# Shaping a minibinder against a DUF86 protein

How does a small protein grip a surface that mixes charged, polar and oily side chains? Covering oily groups is favorable, but polar groups stripped of water need new partners. A mostly helical site on our target, a DUF86 domain-containing protein from Micrococcales, poses this problem.

Target sequence: MDAARGVVSVCDALADMVGSDFDIFAADQRTQWAVEMGLIRIGEGINRIPADVLLRFPDQPWRKMVAMRNFAAHQYDDLDPRRVWTTLTRDVPALRSYLVEVVIPGLS

Starting 90-residue binder: SKKEKEQAIIEDAGFDVNNEIYKLGLRPSKDLKATAKVVVDTMKKNGADLEKFGDKTIEILMSISGMSPEKEKEVVKELQKAFLEEAKKQ

Co-folded model of the target and the binder:
């Protein structure tokens, strides 16, 4: 439970940082560094969720979401701001919604 | 189906490699030889046929890299070449 709520908290913080304008995001290196750390924290947070819990909720690509911490941690020179933007505006909100609407209720 | 089983093999290997290179701090675009060794070692541990599944495992690994499509294609080719060289040492 606590790990899942921790991930939701990071998702909310990222949504607050990213804004709605890609060109502004692409020019804002400070925000990019902060959101990359947030993506790492999401991956680490998912890793703290017990495997038997994740198996109960198969409609999220958990391994892919954990894997994205690697591109944020190790690929600074090769990282494409468009890929980061897509992750932040599509994948993170989808993860947040699934956690809030399905996973956390299913644990209580 | 045979296609679903083969997809599972390359996905399991690709995600396992991703986890290993994260732990080791490797960057596929810059640490080509070391990354190729992790691909070989991981596939062997999983019992996956190197020749049959190596290229597609590398495609899976790089599809989650976060790099541009153009750079991804470049690194895929370089890593596949390094993988082949590493596999020959076996």
């Amino acid at each position: 439970m606590d790990a899942a709520r921790g991930v939701v908290s990071v998702c909310d913080a990222l949504a607050d940082m990213v804004g709605s304008d890609f060109d502004i995001f692409a020019a804002d290196q400070r925000t990019q560094w902060a959101v990359e750390m947030g993506l790492i924290r999401i991956g680490e947070g998912i890793n703290r969720i017990p495997a038997d819990v994740l198996l109960r909720f198969p409609d999220q690509p958990w391994r892919k979401m954990v894997a994205m911490r690697n591109f944020a941690a190790h690929q600074y020179d090769d990282l494409d701001p468009r890929r980061v933007w897509t992750t932040l505006t599509r994948d993170v909100p989808a993860l947040r919604s699934y956690l809030v609407e399905v996973v956390i209720p299913g644990l209580s | 189906s045979k296609k679903e089983k083969e997809q599972a093999i390359i996905e399991d290997a690709g995600f396992d490699v991703n986890n290993e290179i994260y732990k080791l701090g490797l960057r596929p675009s810059k640490d080509l030889k070391a990354t190729a060794k992790v691909v070989v070692d991981t596939m062997k541990k999983n019992g996956a046929d190197l020749e049959k599944f190596g290229d597609k495992t590398i495609e899976i690994l790089m599809s989650i890299s976060g790099m541009s499509p153009e750079k991804e294609k470049e690194v895929v080719k370089e890593l596949q070449k390094a993988f082949l060289e590493e596999a020959k040492k076996q």

Every structure here is predicted, and every verdict on binding is computed rather than measured. Each design makes substitutions in the best binder design so far.

## I to K at position 21, Y to A at 22, I to F at 64

Q: Can you explain what these substitutions do to binding?

A: They are predicted to impair it severely. No reliable complex emerges, so the starting design stays. Alanine cannot reproduce binder Y22's hydrogen bond to target E44 or its packing against R69, N70 and H74, though any of the three changes could be responsible.

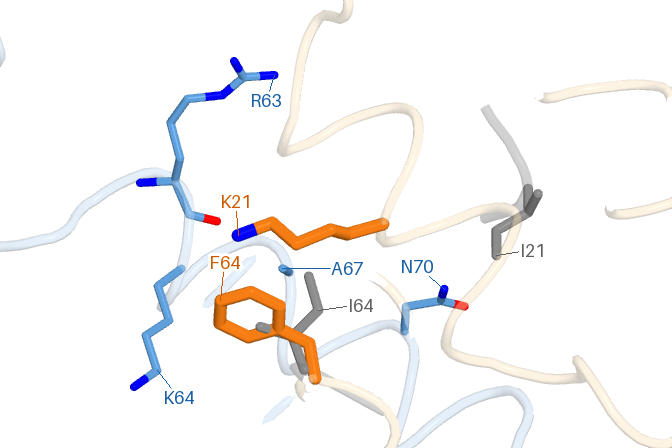
I to F at position 64 and I to K at 21 on the earlier pose, with old side chains gray, new ones orange, and target R63, K64, A67 and N70 blue. These views use one predicted model apiece and draw its polar contacts as dashes; the text goes by what most predictions agree on, which may be fewer bonds.

## F to L at position 15, G to L at 66

Q: Would this pair be worth keeping?

A: Yes, predicted binding improves, and both carry forward. Binder L66 keeps glycine's backbone hydrogen bond to target D80 and adds packing against L79 and R83. In the binder's first helix, L15 still touches target R63 and K64 but loses A67. The added oily contact may help, although neither substitution is tested alone.

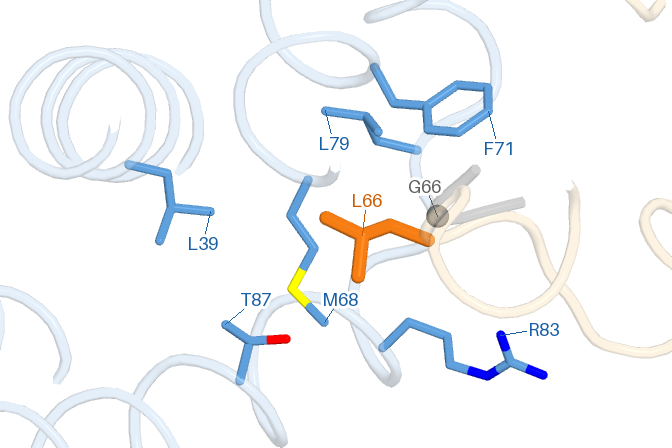
G to L at position 66, among target L39, M68, F71, L79, R83 and T87.

## D to E at position 12, L to R at 26, S to T at 65

Q: Is this predicted to improve on the best design so far?

A: No, it is a long step backward. Binder D12 had formed a salt bridge with target R63, and binder S65 had touched target F71. With no dependable new pose, the cause stays open.

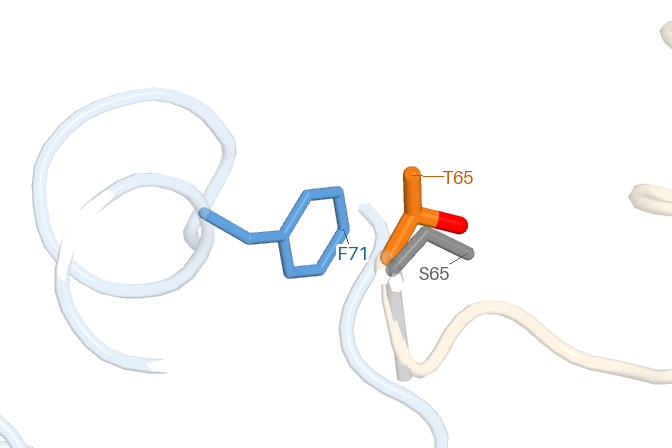
S to T at position 65, beside target F71.

## P to Y at position 28, I to S at 64

Q: Would these be a gain or a loss for binding?

A: A predicted loss. Binder Y28 adds hydrogen bonds to target N70 and Q75, and binder S64 adds one to the backbone of target K64. These may not repay the cost of shedding water or losing proline's rigidity.

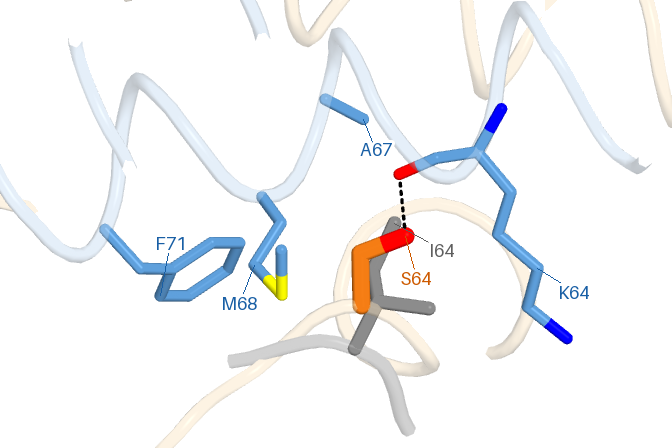
I to S at position 64, near target K64, A67, M68 and F71.

## S to Q at position 65, L to F at 66, S to V at 68

Q: What do these do to the strength of the complex?

A: They weaken it sharply in the prediction, leaving no credible pose. The original residues meet target F71, L79, D80 and R83. All three replacements are larger, so crowding is plausible.

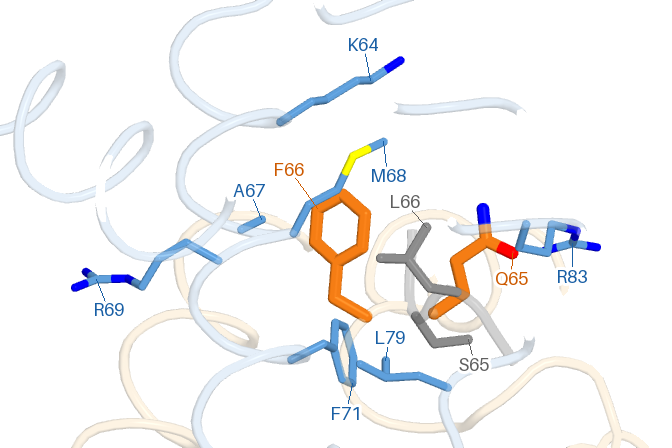
L to F at position 66 and S to Q at 65 on the earlier pose, near target M68, F71, L79 and R83.

## N to T at position 18, Y to L at 22, P to D at 28

Q: How does this trio affect binding?

A: Modelled binding suffers badly, and the binder's placement becomes uncertain. Binder N18 had hydrogen-bonded to target A67 and N70, while the rings at binder positions 22 and 28 had covered target residues including H74 and F71. The three effects cannot be separated.

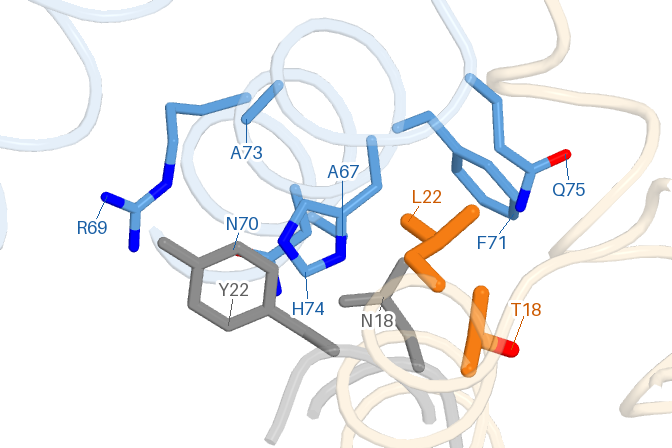
Y to L at position 22 and N to T at 18 on the earlier pose, near target A67, R69, N70 and H74.

## Y to R at position 22, L to Q at 26

Q: If adopted, would these deserve to stay?

A: No, predicted binding falls steeply, with no trustworthy pose. Binder L26 had only grazed target Q75, so suspicion falls on losing the binder's Y22 ring, though that change is never isolated.

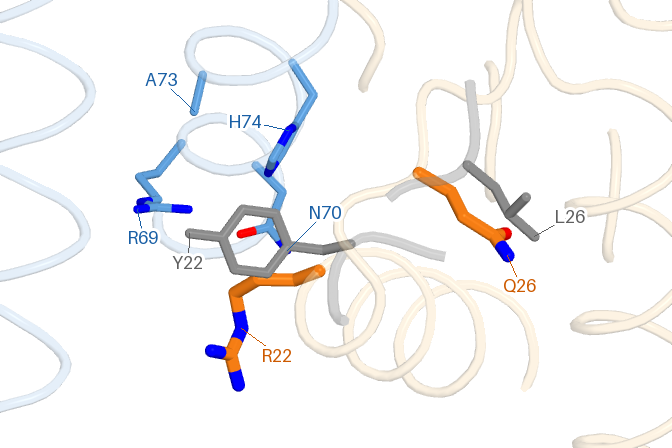
Y to R at position 22 and L to Q at 26, with target R69, N70, A73 and H74.

## L to N at position 26, R to N at 27, M to R at 67

Q: Should we expect this design to beat the best so far?

A: No, it is predicted to be far worse and cannot be placed reliably. Binder R27 had rested against target H74 and Q75, and binder M67 against target D78. Disturbing both contact loops may be too much.

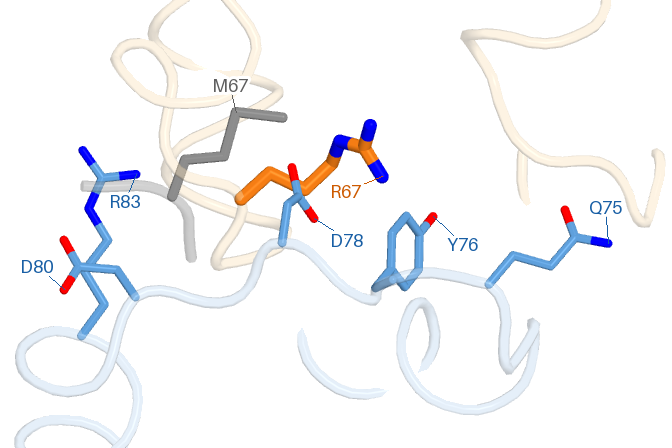
M to R at position 67, near target Q75, D78, D80 and R83.

## P to V at position 28

Q: Is valine here a gain or a loss?

A: A large predicted loss, with no convincing complex. Binder P28 had nestled against target F71 and Q75. Valine is also small and oily, which suggests that proline's restraint on the loop backbone matters.

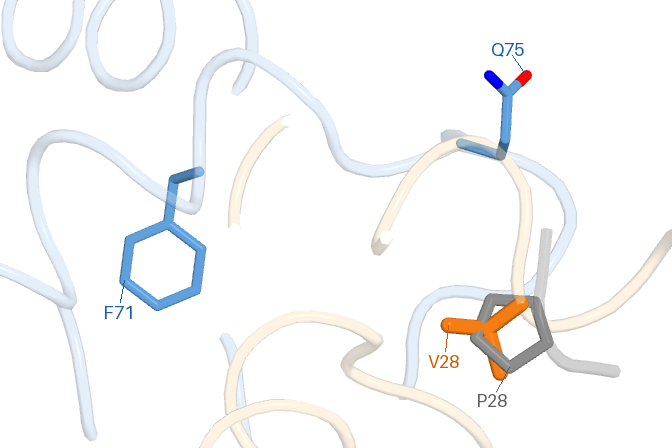
P to V at position 28, beside target F71 and Q75.

## L to E at position 15, P to Y at 28

Q: What happens to the strength of the complex?

A: It is predicted to weaken. Binder E15 gains a salt bridge with target R63 but stops touching K64, while binder Y28 retains contact with target F71 and Q75. The charge pair may not make up for losing leucine's packing and proline's stiffness.

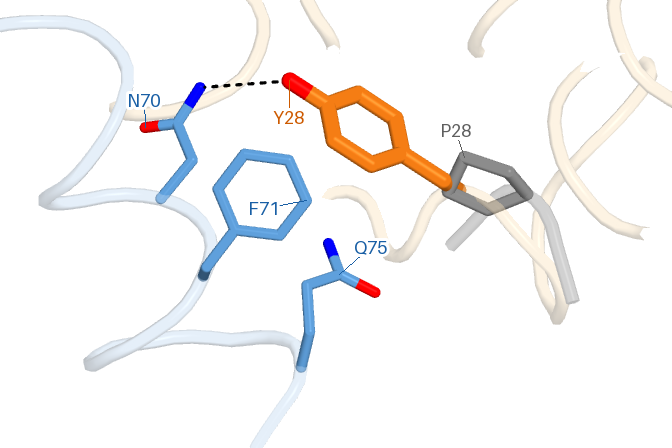
P to Y at position 28, with target N70, F71 and Q75.

## N to S at position 18

Q: Can you say what serine here does to binding?

A: It leaves predicted binding about the same and is not adopted. Binder S18 gives up contact with target A67 but still hydrogen-bonds to N70, as binder N19 now does too. These shifts may cancel.

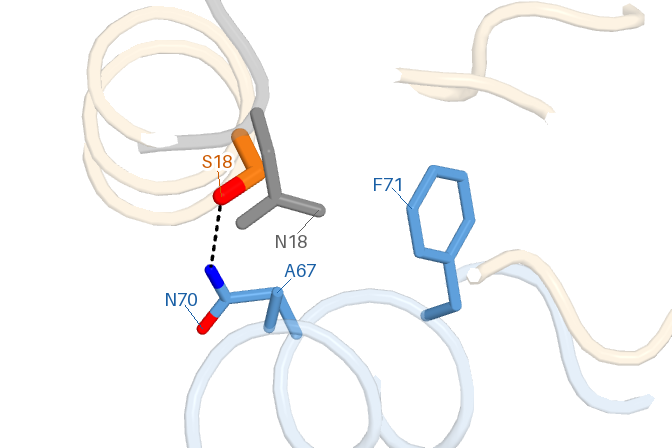
N to S at position 18, near target A67, N70 and F71.

## L to F at position 66

Q: Would this substitution be worth keeping on its own?

A: No, computed binding declines. Binder F66 preserves leucine's contacts and also reaches target L39, M68, F71, V84 and T87. The contacts do not explain the decline, though the rigid ring may fit less comfortably.

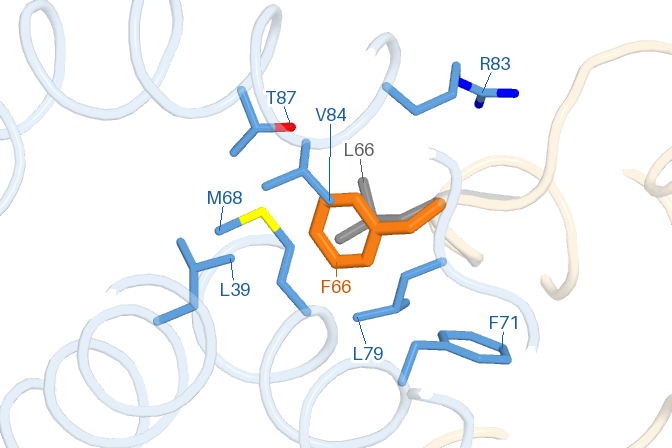
L to F at position 66, among target L39, M68, F71, L79, R83, V84 and T87.

## S to A at position 63

Q: Is alanine here predicted to be an improvement?

A: No, it is a major setback, leaving the pose unresolved. Binder S63, in the third helix, had scarcely brushed target R83, so its contacts offer no explanation.

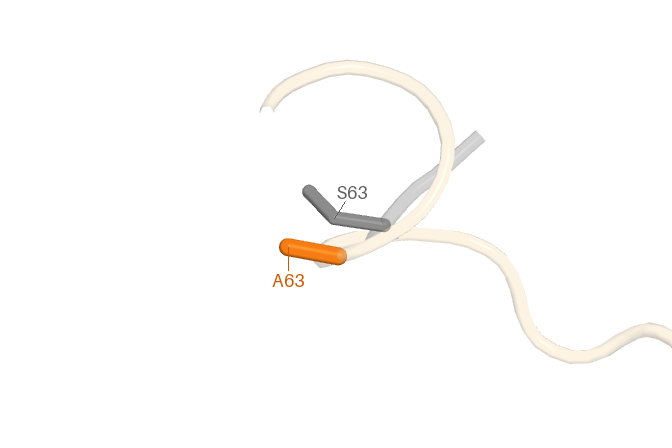
S to A at position 63, with no target residue close enough to draw.

## N to S at position 18, S to D at 63, I to A at 64

Q: Do these add up to a gain or a loss?

A: A large predicted gain, making this the best design so far. Binder D63 forms salt bridges with target K64 and R83. The smaller binder A64 keeps contact with target A67 and F71 and adds M68, perhaps by letting the helix sit closer. Binder S18 maintains a hydrogen bond to target N70. Since that serine alone changes little, the benefit probably involves position 63, 64 or both.

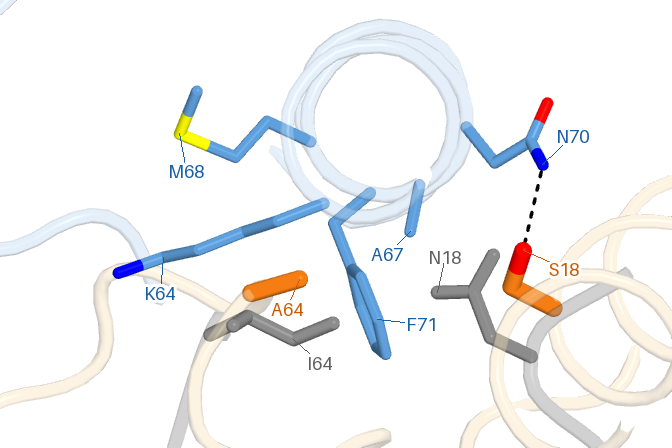
I to A at position 64 and N to S at 18, with target K64, A67, M68, N70 and F71.

## G to R at position 25, P to Y at 28, L to I at 61

Q: How do these change the strength of the complex?

A: They greatly weaken the modelled complex. Binder R25 touches target H74 but lacks glycine's backbone hydrogen bond to it, and binder I61 hardly reaches target F71, where leucine had packed. Binder Y28 adds contact with target Q75, yet binder D63 loses its salt bridge to target R83. Any of these shifts could contribute.

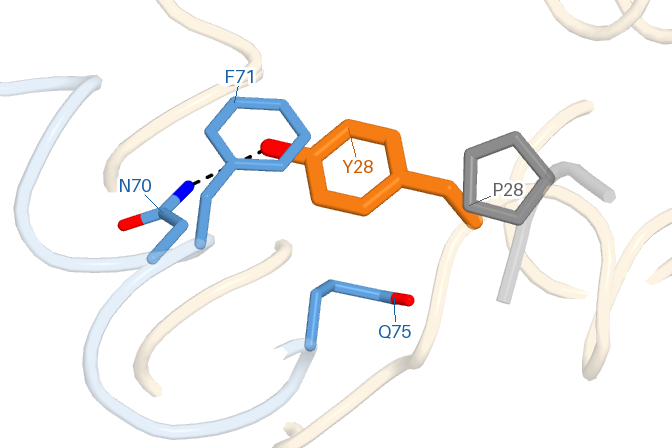
P to Y at position 28, beside target N70, F71 and Q75.

## L to Y at position 15

Q: What does tyrosine here do to binding?

A: It enhances predicted binding and is kept. Binder L15 had touched target R63, V66 and A67, whereas the tyrosine lies against R63, K64 and A67. Binder D16 also regains a salt bridge with target R63. A broad ring with a polar tip plausibly suits these long, charged side chains.

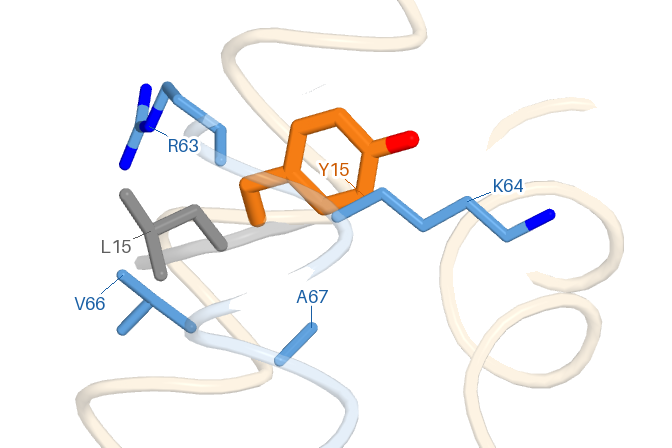
L to Y at position 15, near target R63, K64, V66 and A67.

## What this target wants

The best design overall carries Y15, S18, D63, A64 and L66, and is predicted to bind far better than the start.

Final sequence: SKKEKEQAIIEDAGYDVSNEIYKLGLRPSKDLKATAKVVVDTMKKNGADLEKFGDKTIEILMDASLMSPEKEKEVVKELQKAFLEEAKKQ

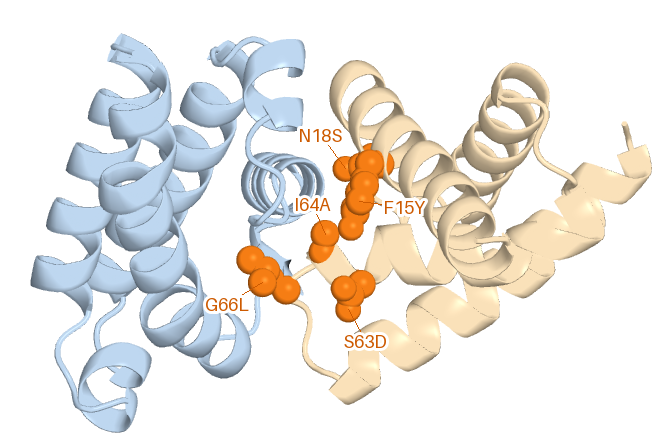
The final complex, with the target pale blue, the binder pale orange and side chains that differ from the start as orange spheres.

In the binder's first helix, the predictions favor tyrosine at 15, flanked by acidic D12 and D16 facing target R63. Position 18 accepts serine or asparagine as a partner for target N70. In the binder's third helix and following loop, they favor aspartate at 63 near target K64, alanine at 64 against target A67, M68 and F71, and leucine at 66 against target L79 and R83, although each arrives alongside other substitutions.

The predictions also favor retaining binder Y22 and P28, since every design replacing either fares worse. The clearest things to avoid, each tested alone, are valine at 28, alanine at 63 and phenylalanine at 66.